# Designing an antibody Fv against GTP cyclohydrolase 1 feedback regulatory protein

The target is GTP cyclohydrolase 1 feedback regulatory protein from Xenopus tropicalis: MPYVLISTQIRMETGPTIVGDEFSDTQLMAQLEADKRTVLGNNFSEYCVNEPPRVTLNKLEKLGYRVVSMTGVGQTLVWCLHKE

The starting Fv, with heavy (HC) and light (LC) chains each numbered sequentially: VH: EVQLVESGGGLVQPGGSLRLSCAASGFNPYLDSINWVRQAPGKGLEWVGEIRMRLLRGTTHYAESVKGRFTISRDDSKNSLYLQMNSLKTEDTAVYYCARSGFIVTKESLTYIAMDPWGQGTTVTVSS VL: DIVMTQTPLSLSVTPGQPASISCKSSQSVVNILGENLLNWVLQKPGQSPQRLIYEASKRSSGVPDRFSGSGSGTDFTLKISRVEAEDVGVYYCMQYFEGSTFGQGTKLEIK

Predicted starting complex, target first:
């Protein structure tokens, strides 16, 4: 899996952190202990963890991912990670 | 290469309704949001609203001037986004554009692009 | 809502001369990463708007280096070092920190 995106929509110390969507690798989502949720009013799903981004980033690092880049839009932060 | 084409503009009486379409090719609903922006004749650009990418939970947001009257929706099976305009007023007369905001992901970077590209626009005229 | 105020609203410039446009926001448009979430957009006559500058100072692909953006926080400037005939149009600043809002526009004309 070349790229993983994680995000948070506010500067939350406790999460949640969005870690995937309905097309994400389900084994990876299980390793991150992510819960699948249906987004209200839409017919698509996302995977979330009730943890700050720091914890998710540490888990992904142990799985061999490295942060490639980070950016934001408004108060939302997005990290892009890659595993060779 | 995202490409956007608006359609559905026309003449409508005050109090009427109209639905605009934004046909999107090369669009990724997970990483791309669509904005609607309008321009009244001889005036500047005015943001109307957006439907955000799924990465940002697919939420909709509206300018105060249109809140409650306009609704943005998405049909991913048709690669189309819509602006439903109800209770139209003469001040809603404008060229309406859709514009993409979204993430570009490479091995070296994650870059956010705000409102690039824009469609060609579709004209809405509200008059008696 | 973040209000964007441009000055001047109109410029008339002799070809080859510089131009400068100011944009002020009613509040900071800097995200937690220190990025200035501000675009400069050009609408040429009869055309759709196009992005010139993003993140206050970064040129979009294909934009000549005579265009430069600067500033941070609430005060931003677009400069054209030598205006050419193809630069005519209306220039807008646009914040994308919270929602999106445009300045009033600055019309650039050639004398």
């Amino acid at each position: 899996m070349p790229y993983v995106l994680i995000s948070t929509q506010i500067r939350m110390e406790t999460g949640p952190t969005i870690v995937g969507d309905e097309f994400s690798d389900t084994q990876l989502m299980a390793q991150l202990e992510a819960d699948k949720r249906t987004v209200l009013g839409n017919n698509f799903s996302e995977y979330c963890v009730n943890e700050p981004p720091r914890v998710t980033l540490n888990k992904l690092e142990k799985l061999g991912y490295r942060v490639v880049s980070m950016t934001g839009v408004g108060q939302t932060l997005v990290w892009c990670l890659h595993k060779e | 290469e995202v490409q956007l084409v608006e359609s559905g503009g026309g003449l409508v009486q005050p109090g009427g309704s109209l639905r605009l379409s934004c046909a999107a090719s090369g669009f990724n609903p997970y990483l791309d949001s669509i904005n609607w922006v309008r321009q009244a004749p001889g005036k500047g650009l005015e943001w109307v609203g957006e439907i955000r990418m799924r990465l940002l939970r697919g939420t909709t947001h509206y300018a105060e001037s249109v809140k409650g009257r306009f609704t943005i929706s998405r049909d991913d099976s048709k690669n189309s986004l819509y602006l439903q305009m109800n209770s139209l007023k003469t001040e809603d007369t404008a060229v309406y554009y859709c514009a993409r905001s979204g993430f570009i992901v490479t091995k070296e970077s994650l870059t956010y692009i705000a409102m690039d590209p824009w469609g060609q626009g579709t004209t809405v005229t509200v008059s008696s | 809502d973040i209000v964007m105020t441009q000055t001047p609203l109109s410029l008339s410039v002799t070809p080859g001369q510089p131009a400068s446009i100011s944009c002020k926001s009613s509040q900071s448009v800097v995200n937690i990463l220190g990025e200035n979430l501000l675009n400069w957009v050009l609408q040429k006559p009869g055309q759709s708007p196009q992005r010139l500058i993003y993140e206050a100072s970064k040129r979009s692909s294909g934009v000549p280096d005579r265009f430069s953006g600067s500033g941070s926080g609430t005060d931003f400037t677009l400069k054209i070092s030598r205006v050419e005939a193809e630069d005519v149009g209306v220039y807008y600043c646009m914040q994308y920190f919270e929602g999106s809002t445009f300045g009033q526009g600055t019309k650039l004309e050639i004398k």

Every structure and binding outcome here comes from prediction, not measurement.

## The loops facing the target's strands

Is pairing HC Phe103Met with LC Leu33Met harmful or helpful? Neither, apparently: predicted binding stays near that of the starting design, our first baseline. In CDR-H3, HC Met103 keeps the ring's contacts with target Thr71 and Val78 and adds Val73. In CDR-L1, LC Met33 holds target Met70 and Thr71 but loses Leu77. One hydrophobic side chain seems to stand in for another, and neither replacement is kept.

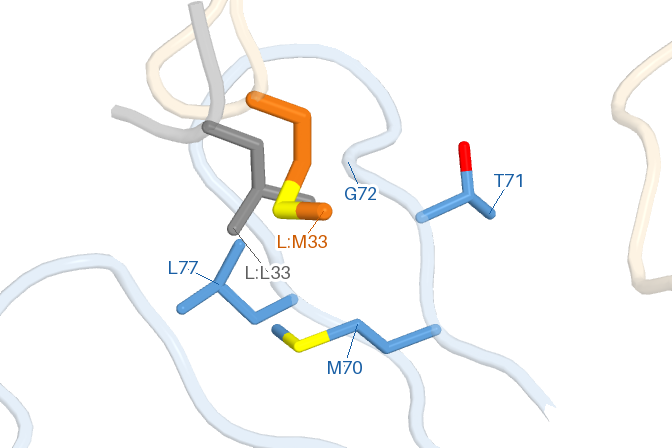
LC Leu33Met beside target Met70, Thr71 and Leu77, with the old side chain gray, the new one orange and target residues blue. Each close-up shows one of several predicted models, with close polar atoms joined by dashes; the text goes by what most predictions agree on, which may be fewer bonds.

Do HC Leu56Gly and LC Glu35Phe compromise binding relative to the baseline? Probably, the prediction says, so both are dropped. Glycine removes the CDR-H2 side chain that rests on target Thr76, while LC Phe35 trades a hydrogen bond to target Thr71 for packing. Either loss could matter.

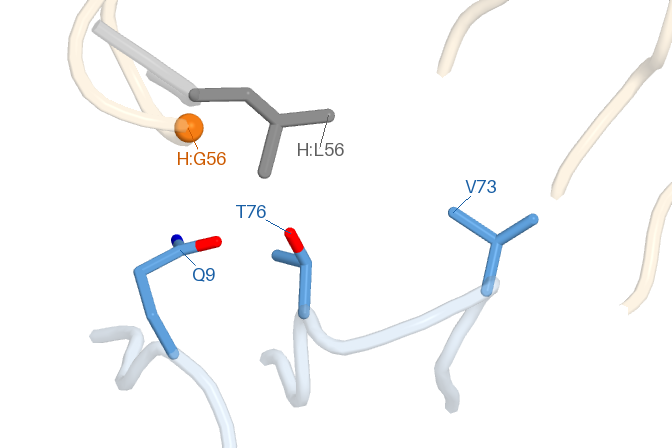
HC Leu56Gly with target Gln9, Val73 and Thr76.

Should HC Glu108Asp and LC Glu35Gln go into affinity maturation? They are optional, as modelled binding seems unaffected. Either acid at HC 108 only grazes target Val68 and Ser69. LC Gln35 keeps the hydrogen bond to target Thr71, packs against it and bonds to the Gly72 backbone. The added contacts bring no evident gain, and the baseline stands.

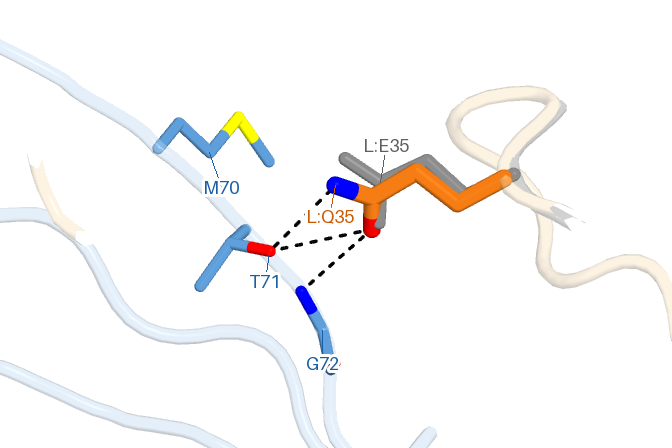
LC Glu35Gln with target Met70, Thr71 and Gly72.

How would HC Glu108Asp with LC Glu35Ile change the interaction? By prediction, it likely wouldn't. HC Asp108 again sits at the margin, and LC Ile35 cannot make the side-chain hydrogen bond to target Thr71, which suggests that bond is dispensable. Neither replacement is retained.

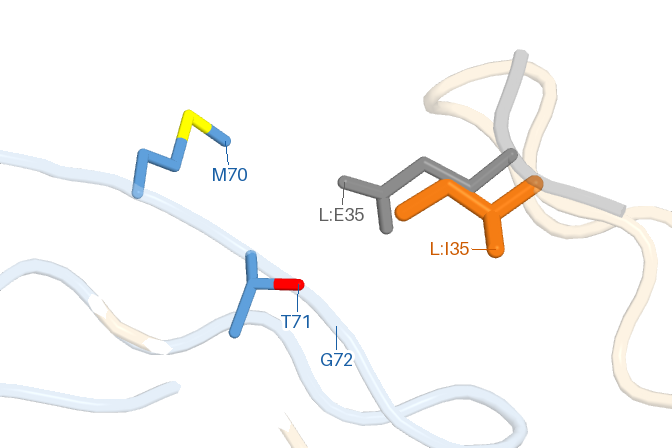
LC Glu35Ile with target Met70, Thr71 and Gly72.

Do HC Lys107Glu and LC Phe97Leu leave affinity intact? No, predicted affinity drops, and the pair is discarded. In the baseline, HC Lys107 lies against target Tyr3 and bonds to it through the backbone, while LC Phe97 in CDR-L3 rests on target Gly74. The variant cannot be placed reliably on the target, so contacts cannot tell us whether the reversed charge or the lost ring is responsible.

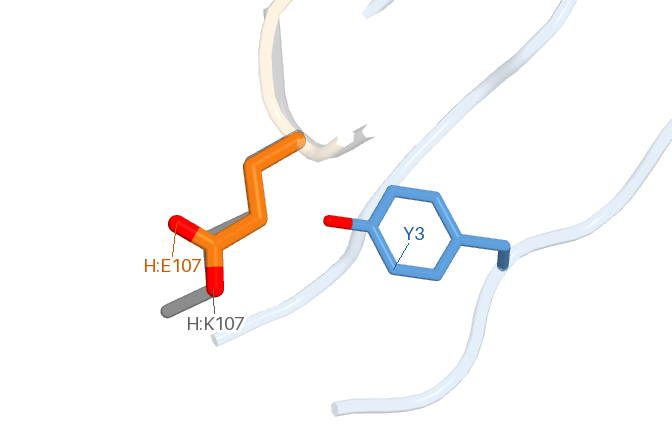
HC Lys107Glu with target Tyr3.

## CDR-H2 and the surrounding loops

Is combining HC Arg57Phe with LC Leu37Phe harmful or helpful? Helpful, apparently, and by a large predicted margin. HC Arg57 forms a salt bridge with target Glu46 but sits near the like charge of target Arg37. Phenylalanine instead lies across target Ser7, Thr8, Gln9, Ile18 and Thr76, an uncharged patch that plausibly suits a flat ring. LC Phe37 packs against target Val73, which leucine hardly reaches.

The pose also shifts, bringing HC Pro29 onto target Phe44 and HC Tyr30 onto target Ile18 and Gly20. This round alone cannot divide the credit, and both replacements enter the baseline.

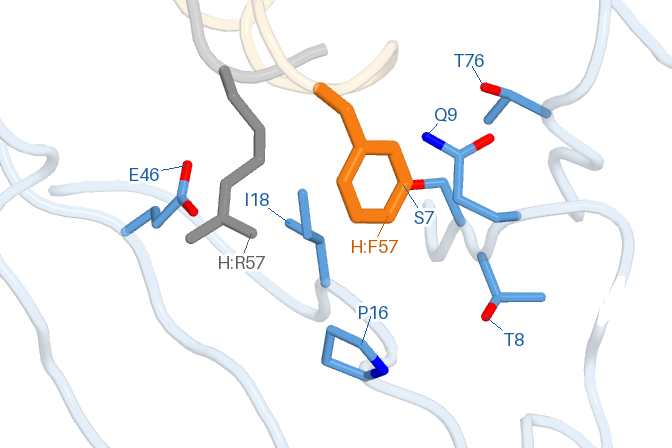
HC Arg57Phe with target Ser7, Thr8, Gln9, Ile18, Glu46 and Thr76.

Do LC Glu35Gln and LC Phe97Asn compromise binding relative to this baseline? No, they are a predicted improvement, and both are kept. LC Gln35 preserves the hydrogen bond to target Thr71 without the charge, and LC 97 only skims target Gly74 before and after. These unchanged contacts do not explain the gain.

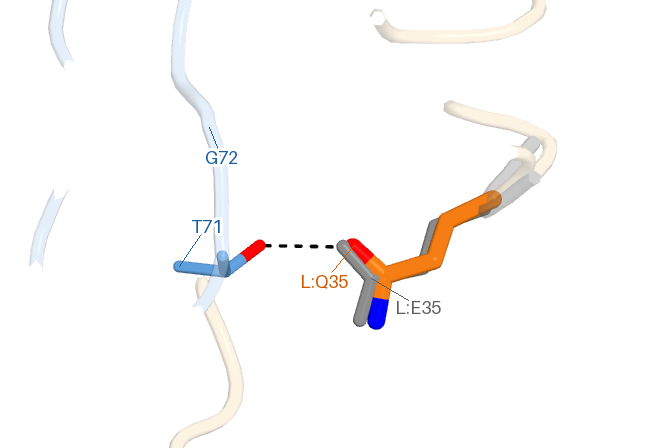
LC Glu35Gln with target Thr71 and Gly72.

Should HC Asn28Phe and HC Phe57Glu be carried forward? No; they are predicted to undermine binding severely. HC 28, in CDR-H1, goes from marginal contact with target Asp21 and Phe44 to no stable contact. HC Glu57 gains a backbone hydrogen bond to target Asn42 but gives up the ring's packing and approaches target Glu46, which loses its salt bridge to HC Arg54. Lost packing and repulsion between acids are plausible causes.

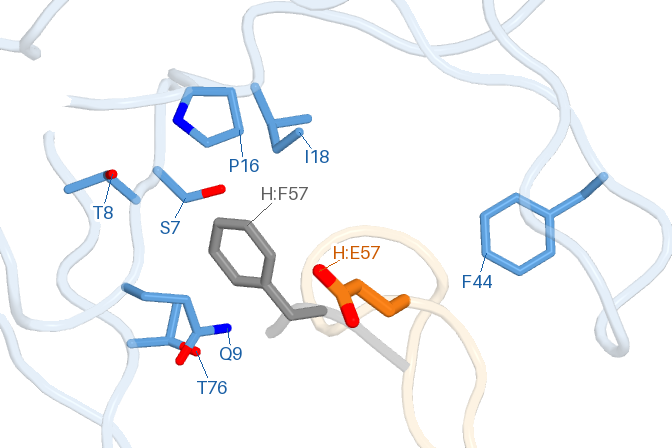
HC Phe57Glu with target Ser7, Gln9, Ile18, Phe44 and Thr76.

How would HC Arg52Ala and HC Leu55Ile change the interaction? The computed result is about the same, so the baseline holds. HC Arg52 only brushes target Val73 and Gly74, leaving alanine little to lose. HC Ile55 retains leucine's packing on target Leu5 and Ser7 and its backbone hydrogen bond to Ser7. It loses target Val78, seemingly a tolerable cost.

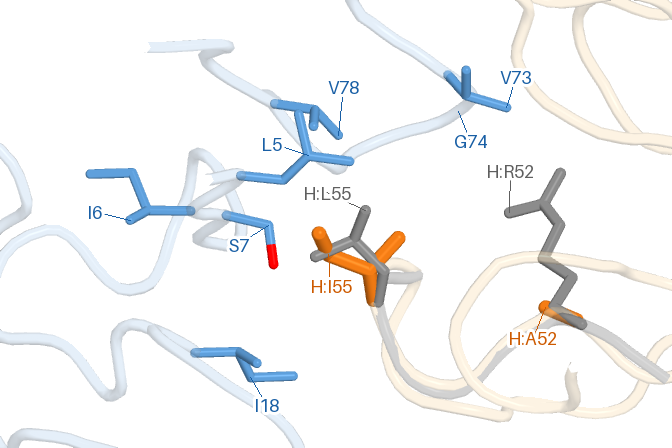
HC Leu55Ile and HC Arg52Ala with target Leu5, Ser7, Val73, Gly74 and Val78.

Do the reversions HC Phe57Arg and LC Phe37Leu leave affinity intact? No, predicted affinity falls steeply, and both phenylalanines stay. HC Arg57 still touches target Ile18 and regains the Glu46 salt bridge, but it returns beside target Arg37 and leaves the rest of the uncharged patch. The pose shifts, and HC Pro29 and Tyr30 lose packing. LC Leu37 still packs against target Val73, hinting that HC 57 matters more.

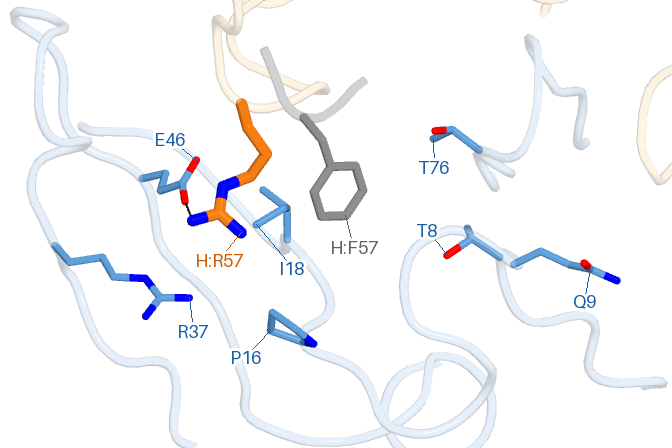
HC Phe57Arg with target Gln9, Ile18, Arg37, Glu46 and Thr76.

## The rim and core of the interface

Is HC Glu108Thr with LC Asn31Gln harmful or helpful? Neither, according to the prediction, and neither is adopted. HC 108 remains at the fringe near target Val68 and Ser69. The longer LC Gln31 keeps the hydrogen bond to the target Gly72 backbone, adding packing there and a bond to Thr71. Its neighbour LC Ile32 loses target Leu77, which may offset those gains.

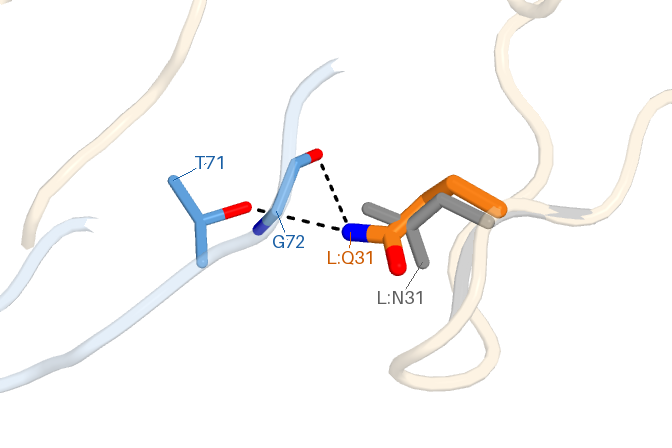
LC Asn31Gln with target Thr71 and Gly72.

Do HC Arg52Ala and LC Ser60Ala compromise binding? No, modelled binding improves slightly, and both join the baseline. HC Ala52 gives up arginine's faint touch on target Val73 and Gly74, while LC 60, in CDR-L2, has no lasting target contact either way. The contacts offer no clear reason for this small gain.

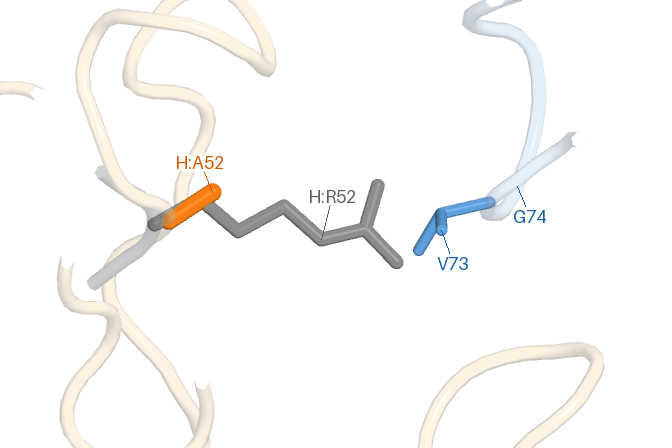
HC Arg52Ala with target Val73 and Gly74.

Should HC Phe57Arg and HC Val105Ile go into affinity maturation? No; predicted binding is far weaker. HC Ile105 keeps target Tyr3 and exchanges Leu5 for Cys80. HC Arg57 again swaps the ring's packing for a place near target Glu46 and Arg37, and the pose shifts. LC Phe37 is present this time, yet does not prevent the drop.

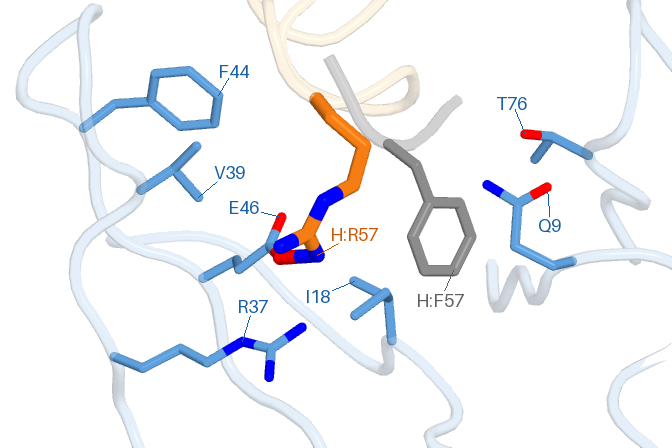
HC Phe57Arg with target Gln9, Ile18, Arg37, Phe44 and Glu46.

How would HC Phe57Arg with LC Ser100Thr change the interaction? It is expected to weaken it greatly, so the baseline is unchanged. Neither residue at LC 100 steadily contacts the target, which points to HC Arg57. It again bridges to target Glu46 near Arg37, while HC Pro29 loses target Phe44 and HC Tyr30 loses target Ile18 and Gly20. The salt bridge appears a poor substitute for the ring.

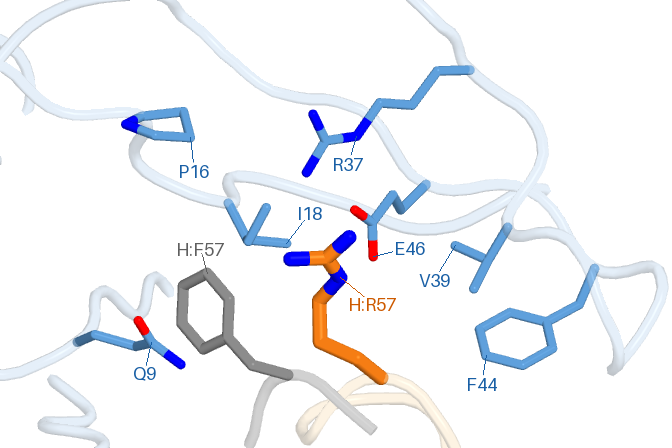
HC Phe57Arg with target Pro16, Ile18, Arg37, Phe44 and Glu46.

## The whole interface

The best design carries HC Arg52Ala and Arg57Phe with LC Glu35Gln, Leu37Phe, Ser60Ala and Phe97Asn. It is predicted to bind far better than the start, through a confidently modelled interface.

Its sequence: VH: EVQLVESGGGLVQPGGSLRLSCAASGFNPYLDSINWVRQAPGKGLEWVGEIAMRLLFGTTHYAESVKGRFTISRDDSKNSLYLQMNSLKTEDTAVYYCARSGFIVTKESLTYIAMDPWGQGTTVTVSS VL: DIVMTQTPLSLSVTPGQPASISCKSSQSVVNILGQNFLNWVLQKPGQSPQRLIYEASKRASGVPDRFSGSGSGTDFTLKISRVEAEDVGVYYCMQYNEGSTFGQGTKLEIK

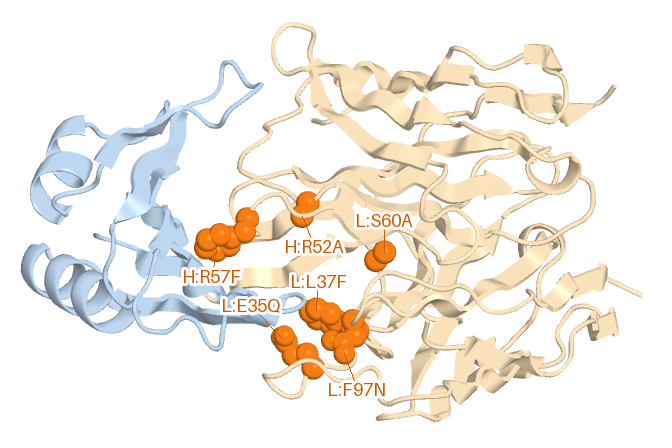
The final complex, with the target pale blue, the binder pale orange and side chains that differ from the start as orange spheres.

Above all, the predictions favor phenylalanine at HC 57, against target Ser7, Thr8, Gln9, Ile18 and Thr76. It is never changed alone, but every round that puts arginine or glutamate in its place fares far worse.

Around it, the favored design is largely hydrophobic. HC Leu55, Leu56, Phe103, Val105 and Leu110 cover strand residues including target Leu5, Thr71, Val73 and Val78. HC Pro29 and Tyr30 meet target Phe44, LC Leu33 meets target Met70, and LC Phe37 meets target Val73. Neutral amides at LC 31 and 35 supply hydrogen bonds to target Gly72 and Thr71, while HC 52 and 108 appear tolerant of change.

The predictions argue against charge at HC 57, even when it offers a salt bridge. They also disfavor HC Lys107Glu paired with LC Phe97Leu and, less certainly, HC Leu56Gly paired with LC Glu35Phe.